Mutations in a nanobody directed at a Burkholderiales calcium-binding protein

The target is a calcium-binding protein from Burkholderiales, or possibly one domain of it: LNGGAGSDTYLFGRGDGRDEIHNPDYTADAGLATQDTLRFLEGIDADQLWFRRVNTNLEVSIIGTDDTVRLNSWYGSTPLRIDAFETSSGQTLLSSQVDQLVQAMAAFNPPAPGQITLSQDQRSTLTPVLAASWV

The starting nanobody, numbered sequentially rather than by an antibody scheme, is the first reference: QVQLVQSGGGLVQAGGSLRLSCAASVRDFSDLRAGWYRQAPGKQRELVADIGVFGIANYADSGKGRFTISRDNAKNTVYLQMNRLKPEDTAVYYCHAKDWLTREILAWGQGTQVTVSS

In silico complex, binder last:
Amino acid sequence: LNGGAGSDTYLFGRGDGRDEIHNPDYTADAGLATQDTLRFLEGIDADQLWFRRVNTNLEVSIIGTDDTVRLNSWYGSTPLRIDAFETSSGQTLLSSQVDQLVQAMAAFNPPAPGQITLSQDQRSTLTPVLAASWV
Amino acid sequence: QVQLVQSGGGLVQAGGSLRLSCAASVRDFSDLRAGWYRQAPGKQRELVADIGVFGIANYADSGKGRFTISRDNAKNTVYLQMNRLKPEDTAVYYCHAKDWLTREILAWGQGTQVTVSS
């Protein structure tokens, strides 16, 4: 069974609207080598994902849409985090790299649905961080 | 109305290197994804590498670790550095540009032959 005794893979795609991921309540980090991943389905590239902190949660949105996945308690007092994000084309973002994206993106509003124009400030600020974070 | 002009390519011995270039005509190249497909005789066109508007690269398994894609928005140009070439890399290489959000292909380059002799 996928996601049973070890690693879980969560899926998120265009048209999914607003979803939530509730990581299991960990009783111990000791001795458990789990690998939990959020995979973005076909038609979603890493350049199209916007990362934002909302209260204690991480939200990841597909730029230009209302599709948003919330990862609950990412920033809680005992953080509950998956290990990685993947695109279907094979790009990978480790959870340790998320905060630098969130900080860089916090300087801007996400592009509004339906009208997508990158400013020079967005390009110059985000390009080095995004290019260094996704592999 | 993006036009792409390729350069580079040619004949090289196995283990050698080539750099492909693809220059875009005017407009906001910085808002486009760009990259390379290749087509060997009798095979379907396949992705080699592409690079997004924020410089995030994506590589097909066949070239991962050997190929490097980069872009220079000031020159409206995308580059593919191909190292440690193998005979199976022999193909016509086509650059492309895509709308970064719809992913619609807007243009193809004219094609550049790469031939790797053993």

All structures and binding effects described here are computed predictions, not measurements.

Once R33N and G52F are made, the binder is predicted to grip the target far more loosely than the reference does. The variant has no reliable pose. In the reference, Arg33 of CDR1 forms salt bridges with the target's Asp45 and Asp47, which neutral asparagine cannot do. Gly52 of CDR2 grazes that same Asp47, where a phenyl ring may not fit.

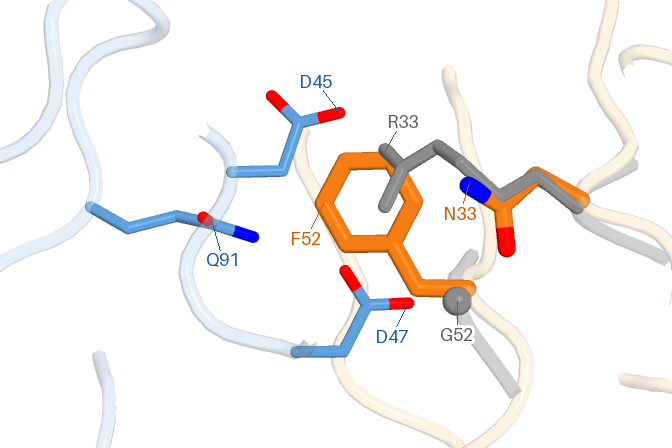
R33N and G52F near the target's Asp45 and Asp47, with old side chains gray, new ones orange and target residues blue. Only one of the repeated predictions is pictured each time, with dashes for its possible hydrogen bonds; a bond that most other predictions lack is treated as absent in the text.

Relative to the reference, R33K with K98R makes the predicted interaction stronger. Lys33 keeps the salt bridge to the target's Asp45 but not the one to Asp47, and CDR3 position 98 has no steady contact before or after. The contacts do not explain the gain. This variant becomes the reference.

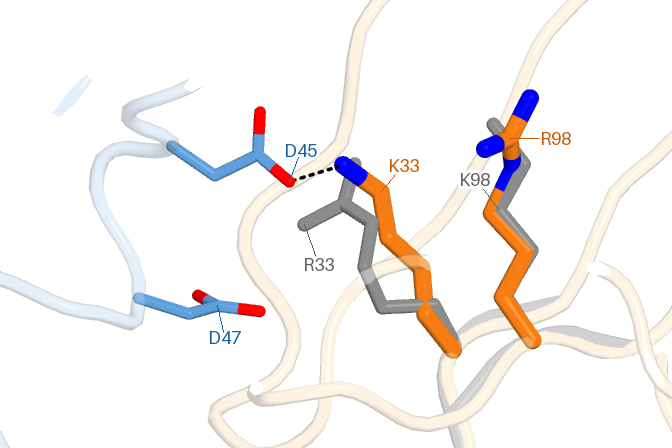
R33K and K98R, with the target's Asp45 and Asp47.

The D31I/I56Y variant's predicted grip is far looser than before. It cannot be placed with confidence. Isoleucine removes the charge that pairs CDR1 Asp31 with the target's Arg123. Tyrosine may be too large for the site where CDR2 Ile56 lies against the target's Ala46, Asp47, Gln91, Leu130 and Trp134.

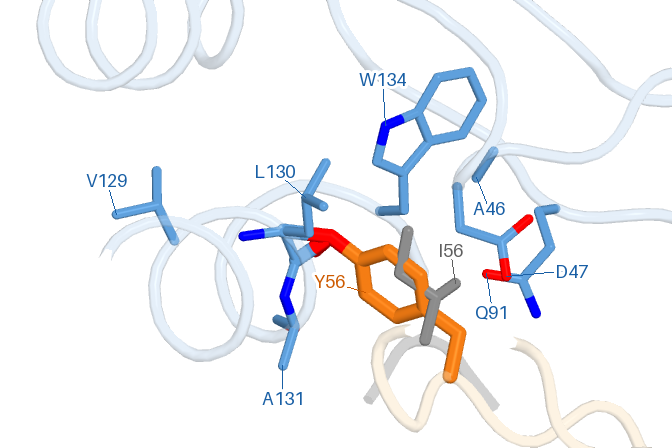
I56Y, with the target's Ala46, Gln91, Leu130 and Trp134.

With D28L and L101R, the binder is expected to hold the target much more loosely, and its pose is uncertain. Asp28 has no steady contact to lose. CDR3 Leu101, however, touches the target's Ile116 and makes a backbone hydrogen bond to its Gln48. A charged side chain may suit that hydrophobic contact poorly.

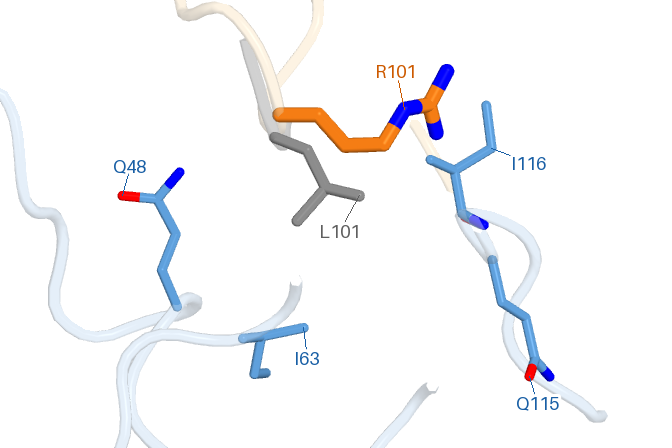
L101R laid onto the reference pose, with the target's Gln48, Ile63 and Ile116.

Together, G52L and R103Y make the predicted interaction far weaker. No dependable pose emerges. CDR3 Arg103 lies against the target's Gly43 and pairs with its Asp45 in the reference. This is the second unfavorable variant to enlarge Gly52, which hints at limited room there, although neither isolates that mutation.

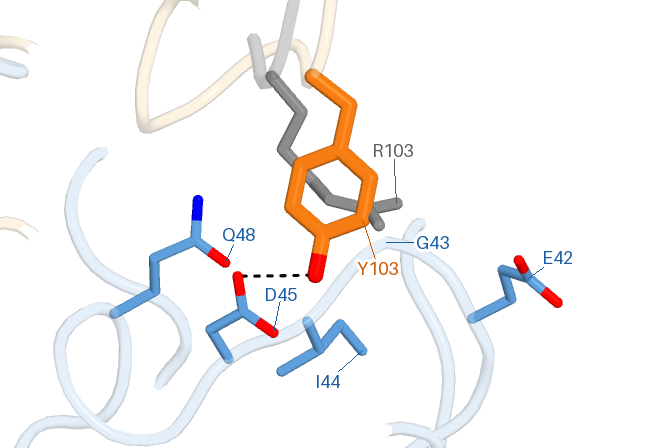
R103Y, with the target's Gly43 and Asp45.

The K33L/L101P variant's modelled grip is much looser than before, with no settled pose. Leucine cannot replace the salt bridge from Lys33 to the target's Asp45. Proline restricts the backbone and lacks an amide hydrogen, so it may disturb the bond from position 101 to the target's Gln48.

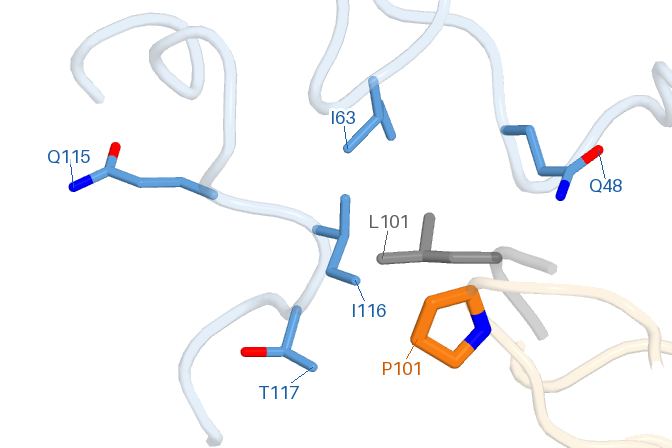
L101P, with the target's Gln48, Ile63 and Ile116.

Once F54W and I56M are made, the binder is predicted to grip far more loosely. Its placement is unreliable. CDR2 Phe54 normally nestles among the target's Asp47, Leu118, Leu126, Thr127 and Leu130, and Ile56 shares that Leu130. Both replacements are hydrophobic, so the problem may be shape: tryptophan is larger, and methionine is unbranched and flexible.

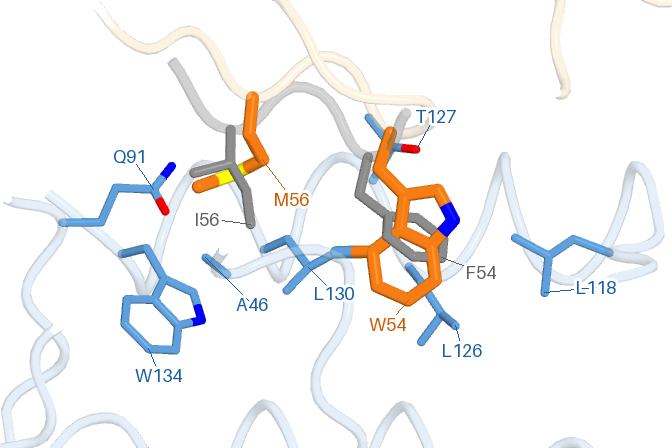
F54W and I56M, with the target's Leu118, Leu126, Leu130 and Trp134.

Relative to the reference, F54L with W100R greatly weakens the predicted interaction. Two aromatic residues go at once, and no clear pose remains. Leucine may underfill the Phe54 site. In the reference, CDR3 Trp100 covers the target's Asp47, Ile63 and Leu118 and hydrogen-bonds to its Gln48 and the backbone of its Ile116. Arginine probably replaces that broad ring poorly.

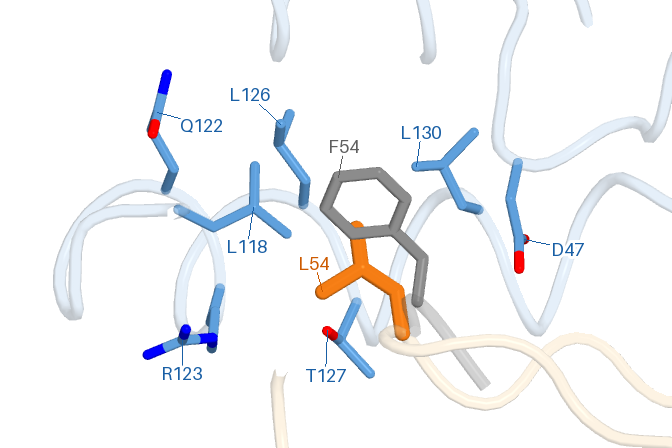
F54L laid onto the reference pose, with the target's Leu118, Leu126 and Leu130.

The V53I/A57Y variant's predicted grip is about as tight as before. Like Val53, Ile53 of CDR2 touches the target's Asp47 and bonds to it through the backbone, but it loses contact with the target's Leu118. Tyr57, like alanine, only brushes the target's Gln91, and binder Ser30 stops resting against the target's Arg123. The added bulk brings no new contact, and the reference is unchanged.

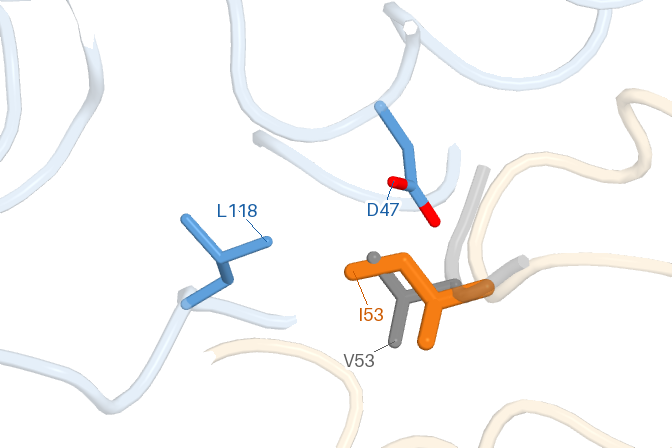
V53I, with the target's Asp47 and Leu118.

With F54K and R103L, the binder is expected to grip much more loosely, and its pose is unresolved. Lysine would bring a charge among the target leucines that surround Phe54, which is probably costly. Leu103 gives up the salt bridge to the target's Asp45, but its own effect cannot be separated here.

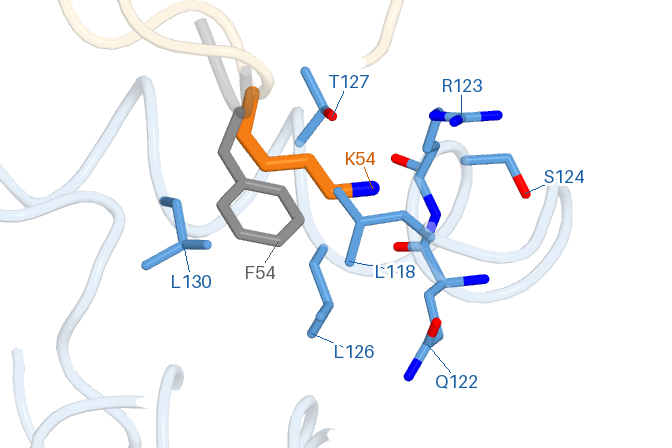
F54K laid onto the reference pose, with the target's Leu118, Leu126 and Leu130.

Together, A34M and G55F strengthen the predicted interaction. CDR2 Gly55 only skims Thr127 and Ala131 on a target helix, whereas Phe55 rests against that Thr127. Position 34 makes no steady contact as either residue, and Ser30 loses its packing with the target's Arg123. The ring's added surface plausibly explains the gain, though Met34 could act indirectly. This variant becomes the reference.

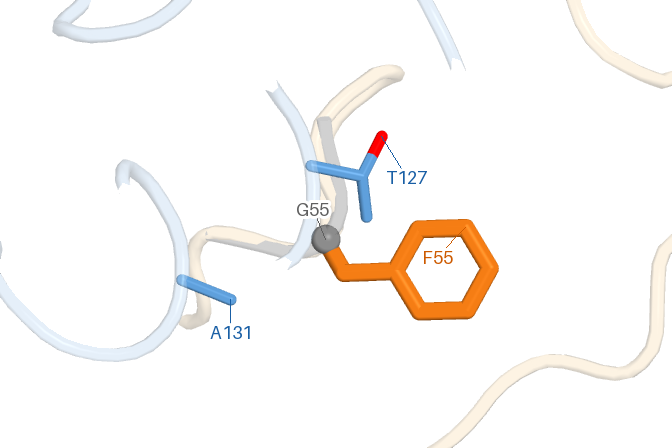
G55F, with the target's Thr127 and Ala131.

The L101Y/R103L variant's predicted grip is far tighter than before. Tyr101 keeps the backbone bond to the target's Gln48 and the contact with its Ile116. It adds packing against the target's Arg14, Gln48 and Ile63, plus hydrogen bonds to that Arg14 and the Ile63 backbone. A ring with a polar tip appears well suited to this mixed surface. Leu103 lies against the target's Gly43 and Asp45, so the former salt bridge is dispensable here. Although binder residues 53, 54 and 56 lose some contact with the target's Leu118 or Asp47, both mutations are carried into the new reference.

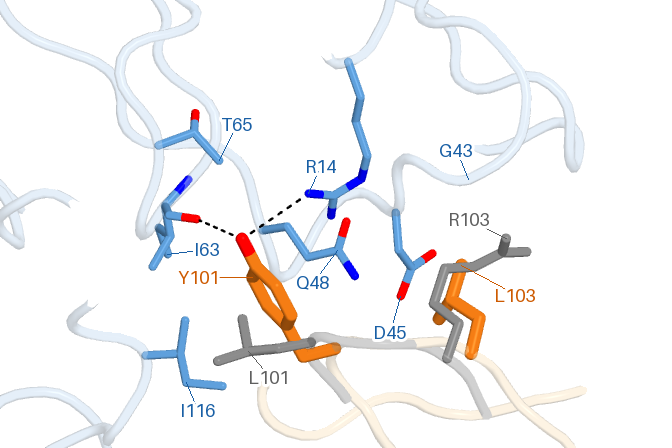
L101Y and R103L, with the target's Arg14, Asp45, Gln48, Ile63 and Ile116.

Once F54Y and I56A are made, the binder is predicted to grip far more loosely. Tyr54 keeps most phenylalanine contacts but loses the target's Leu118. Ala56 scarcely reaches the target's Leu130 and Trp134 and no longer meets its Ala46, while Tyr101 loses packing with the target's Arg14. Thinner hydrophobic packing is a likely cause.

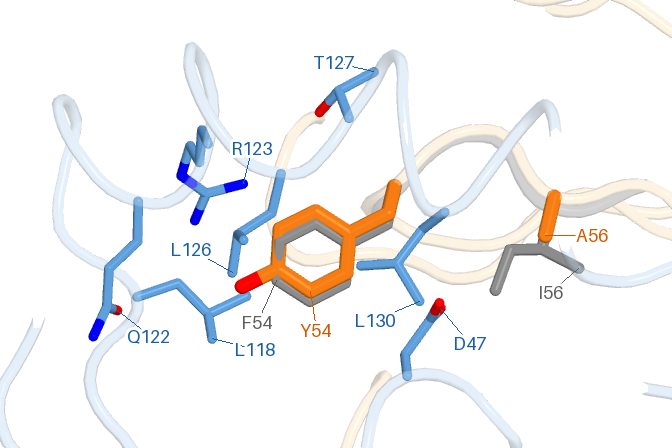
F54Y and I56A, with the target's Leu118, Leu126, Thr127 and Leu130.

Relative to the reference, V53L with L103N makes the predicted interaction much weaker. Leu53 preserves valine's contacts with the target's Asp47. Smaller, polar Asn103 only grazes the target's Gly43, Asp45 and Gln48, and Lys33 no longer presses against that Asp45. The losses point toward position 103, although Leu53 may contribute.

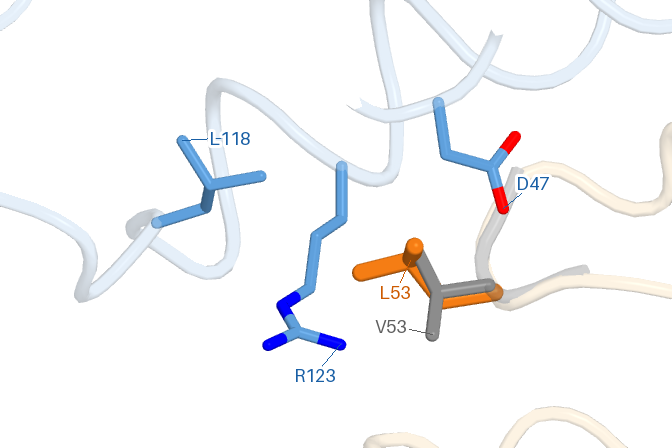
V53L, with the target's Asp47 and Leu118.

The D31E/F54R variant's modelled grip is far looser than before, and no trustworthy pose is found. Glutamate retains the charge that pairs with the target's Arg123, though with a longer reach. Arg54 is the likelier cause because, like lysine, it brings charge into a leucine-lined site.

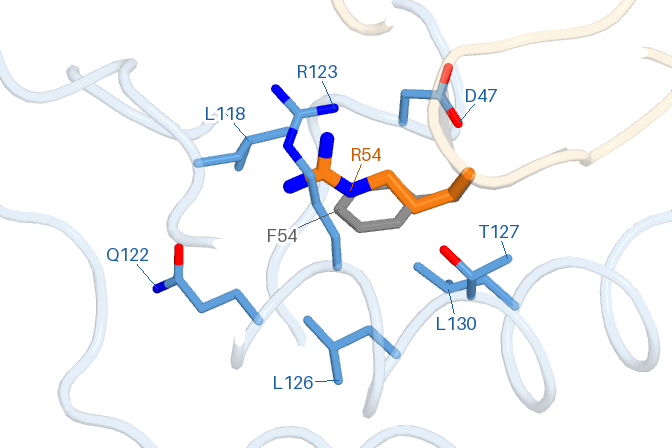
F54R laid onto the reference pose, with the target's Leu118, Leu126 and Leu130.

With F54V and F55Y, the binder is expected to hold the target much more loosely. Val54 still touches the target's Asp47, Thr127 and Leu130 but misses its Leu118 and Leu126. Tyr55 keeps the contact with that Thr127. Ile56 gains contact with the target's Asp47, and Lys33 loses packing with its Asp45. An underfilled site at position 54 is the simplest explanation.

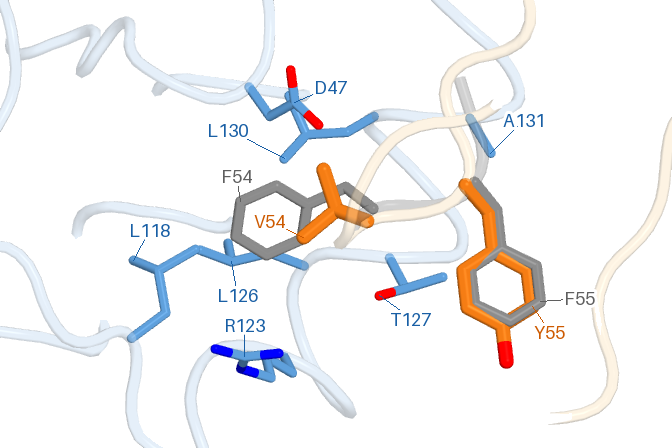
F54V and F55Y, with the target's Leu118, Leu126, Thr127 and Leu130.

Together, F55Y and Y101L weaken the predicted interaction. Tyr55 again rests against the target's Thr127. Leu101 keeps only the backbone bond to the target's Gln48 and the contact with its Ile116, giving up the target's Arg14 and Ile63. Trp100 loses packing with that Ile116, while Phe54 and Ile56 regain contacts with the target's Asp47. The result supports a role for Tyr101 without isolating it, and the reference stands.

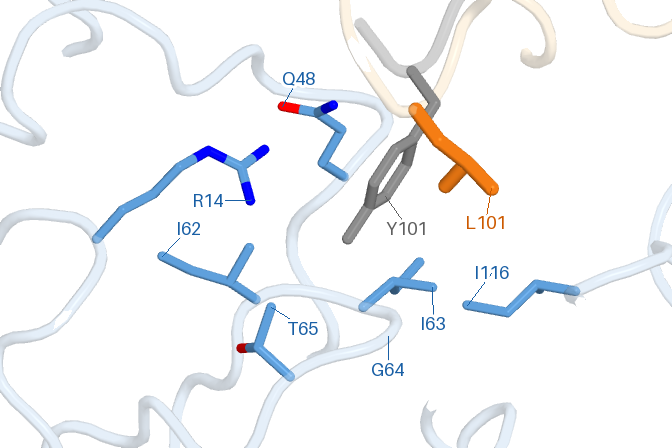
Y101L, with the target's Arg14, Gln48, Ile63 and Ile116.

The best design overall carries R33K, A34M, G55F, K98R, L101Y and R103L. It has a confidently modelled interface and is predicted to bind far more tightly than the starting nanobody.

Its sequence is: QVQLVQSGGGLVQAGGSLRLSCAASVRDFSDLKMGWYRQAPGKQRELVADIGVFFIANYADSGKGRFTISRDNAKNTVYLQMNRLKPEDTAVYYCHARDWYTLEILAWGQGTQVTVSS

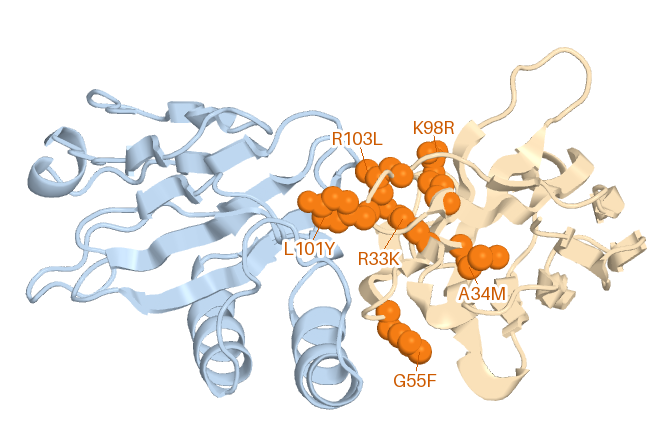
The final complex, with the target pale blue, the binder pale orange and side chains that differ from the start as orange spheres.

For this target, the predictions favor closely fitted hydrophobic side chains in CDR2: Phe54 among the target's Leu118, Leu126 and Leu130, Phe55 against its Thr127, and Ile56 against its Ala46, Leu130 and Trp134. In CDR3, they favor Trp100 across the target's Asp47, Gln48, Ile116 and Leu118, Tyr101 hydrogen-bonding to its Arg14 and Ile63 backbone, and Leu103 against its Gly43 and Asp45. In CDR1, they favor complementary charges, with Asp31 facing the target's Arg123 and Lys33 facing its Asp45. Backbone bonds from binder position 53 to the target's Asp47, and from positions 100 and 101 to its Gln48, persist in the best design.

The predictions disfavor replacing Phe54, whether with a larger, smaller or charged residue, and likewise replacing Ile56 or enlarging Gly52. Variants with a neutral residue at 33, arginine at 100, arginine or proline at 101, or asparagine at 103 also fare poorly. Because every variant carries two mutations, these preferences remain inferences from pairs.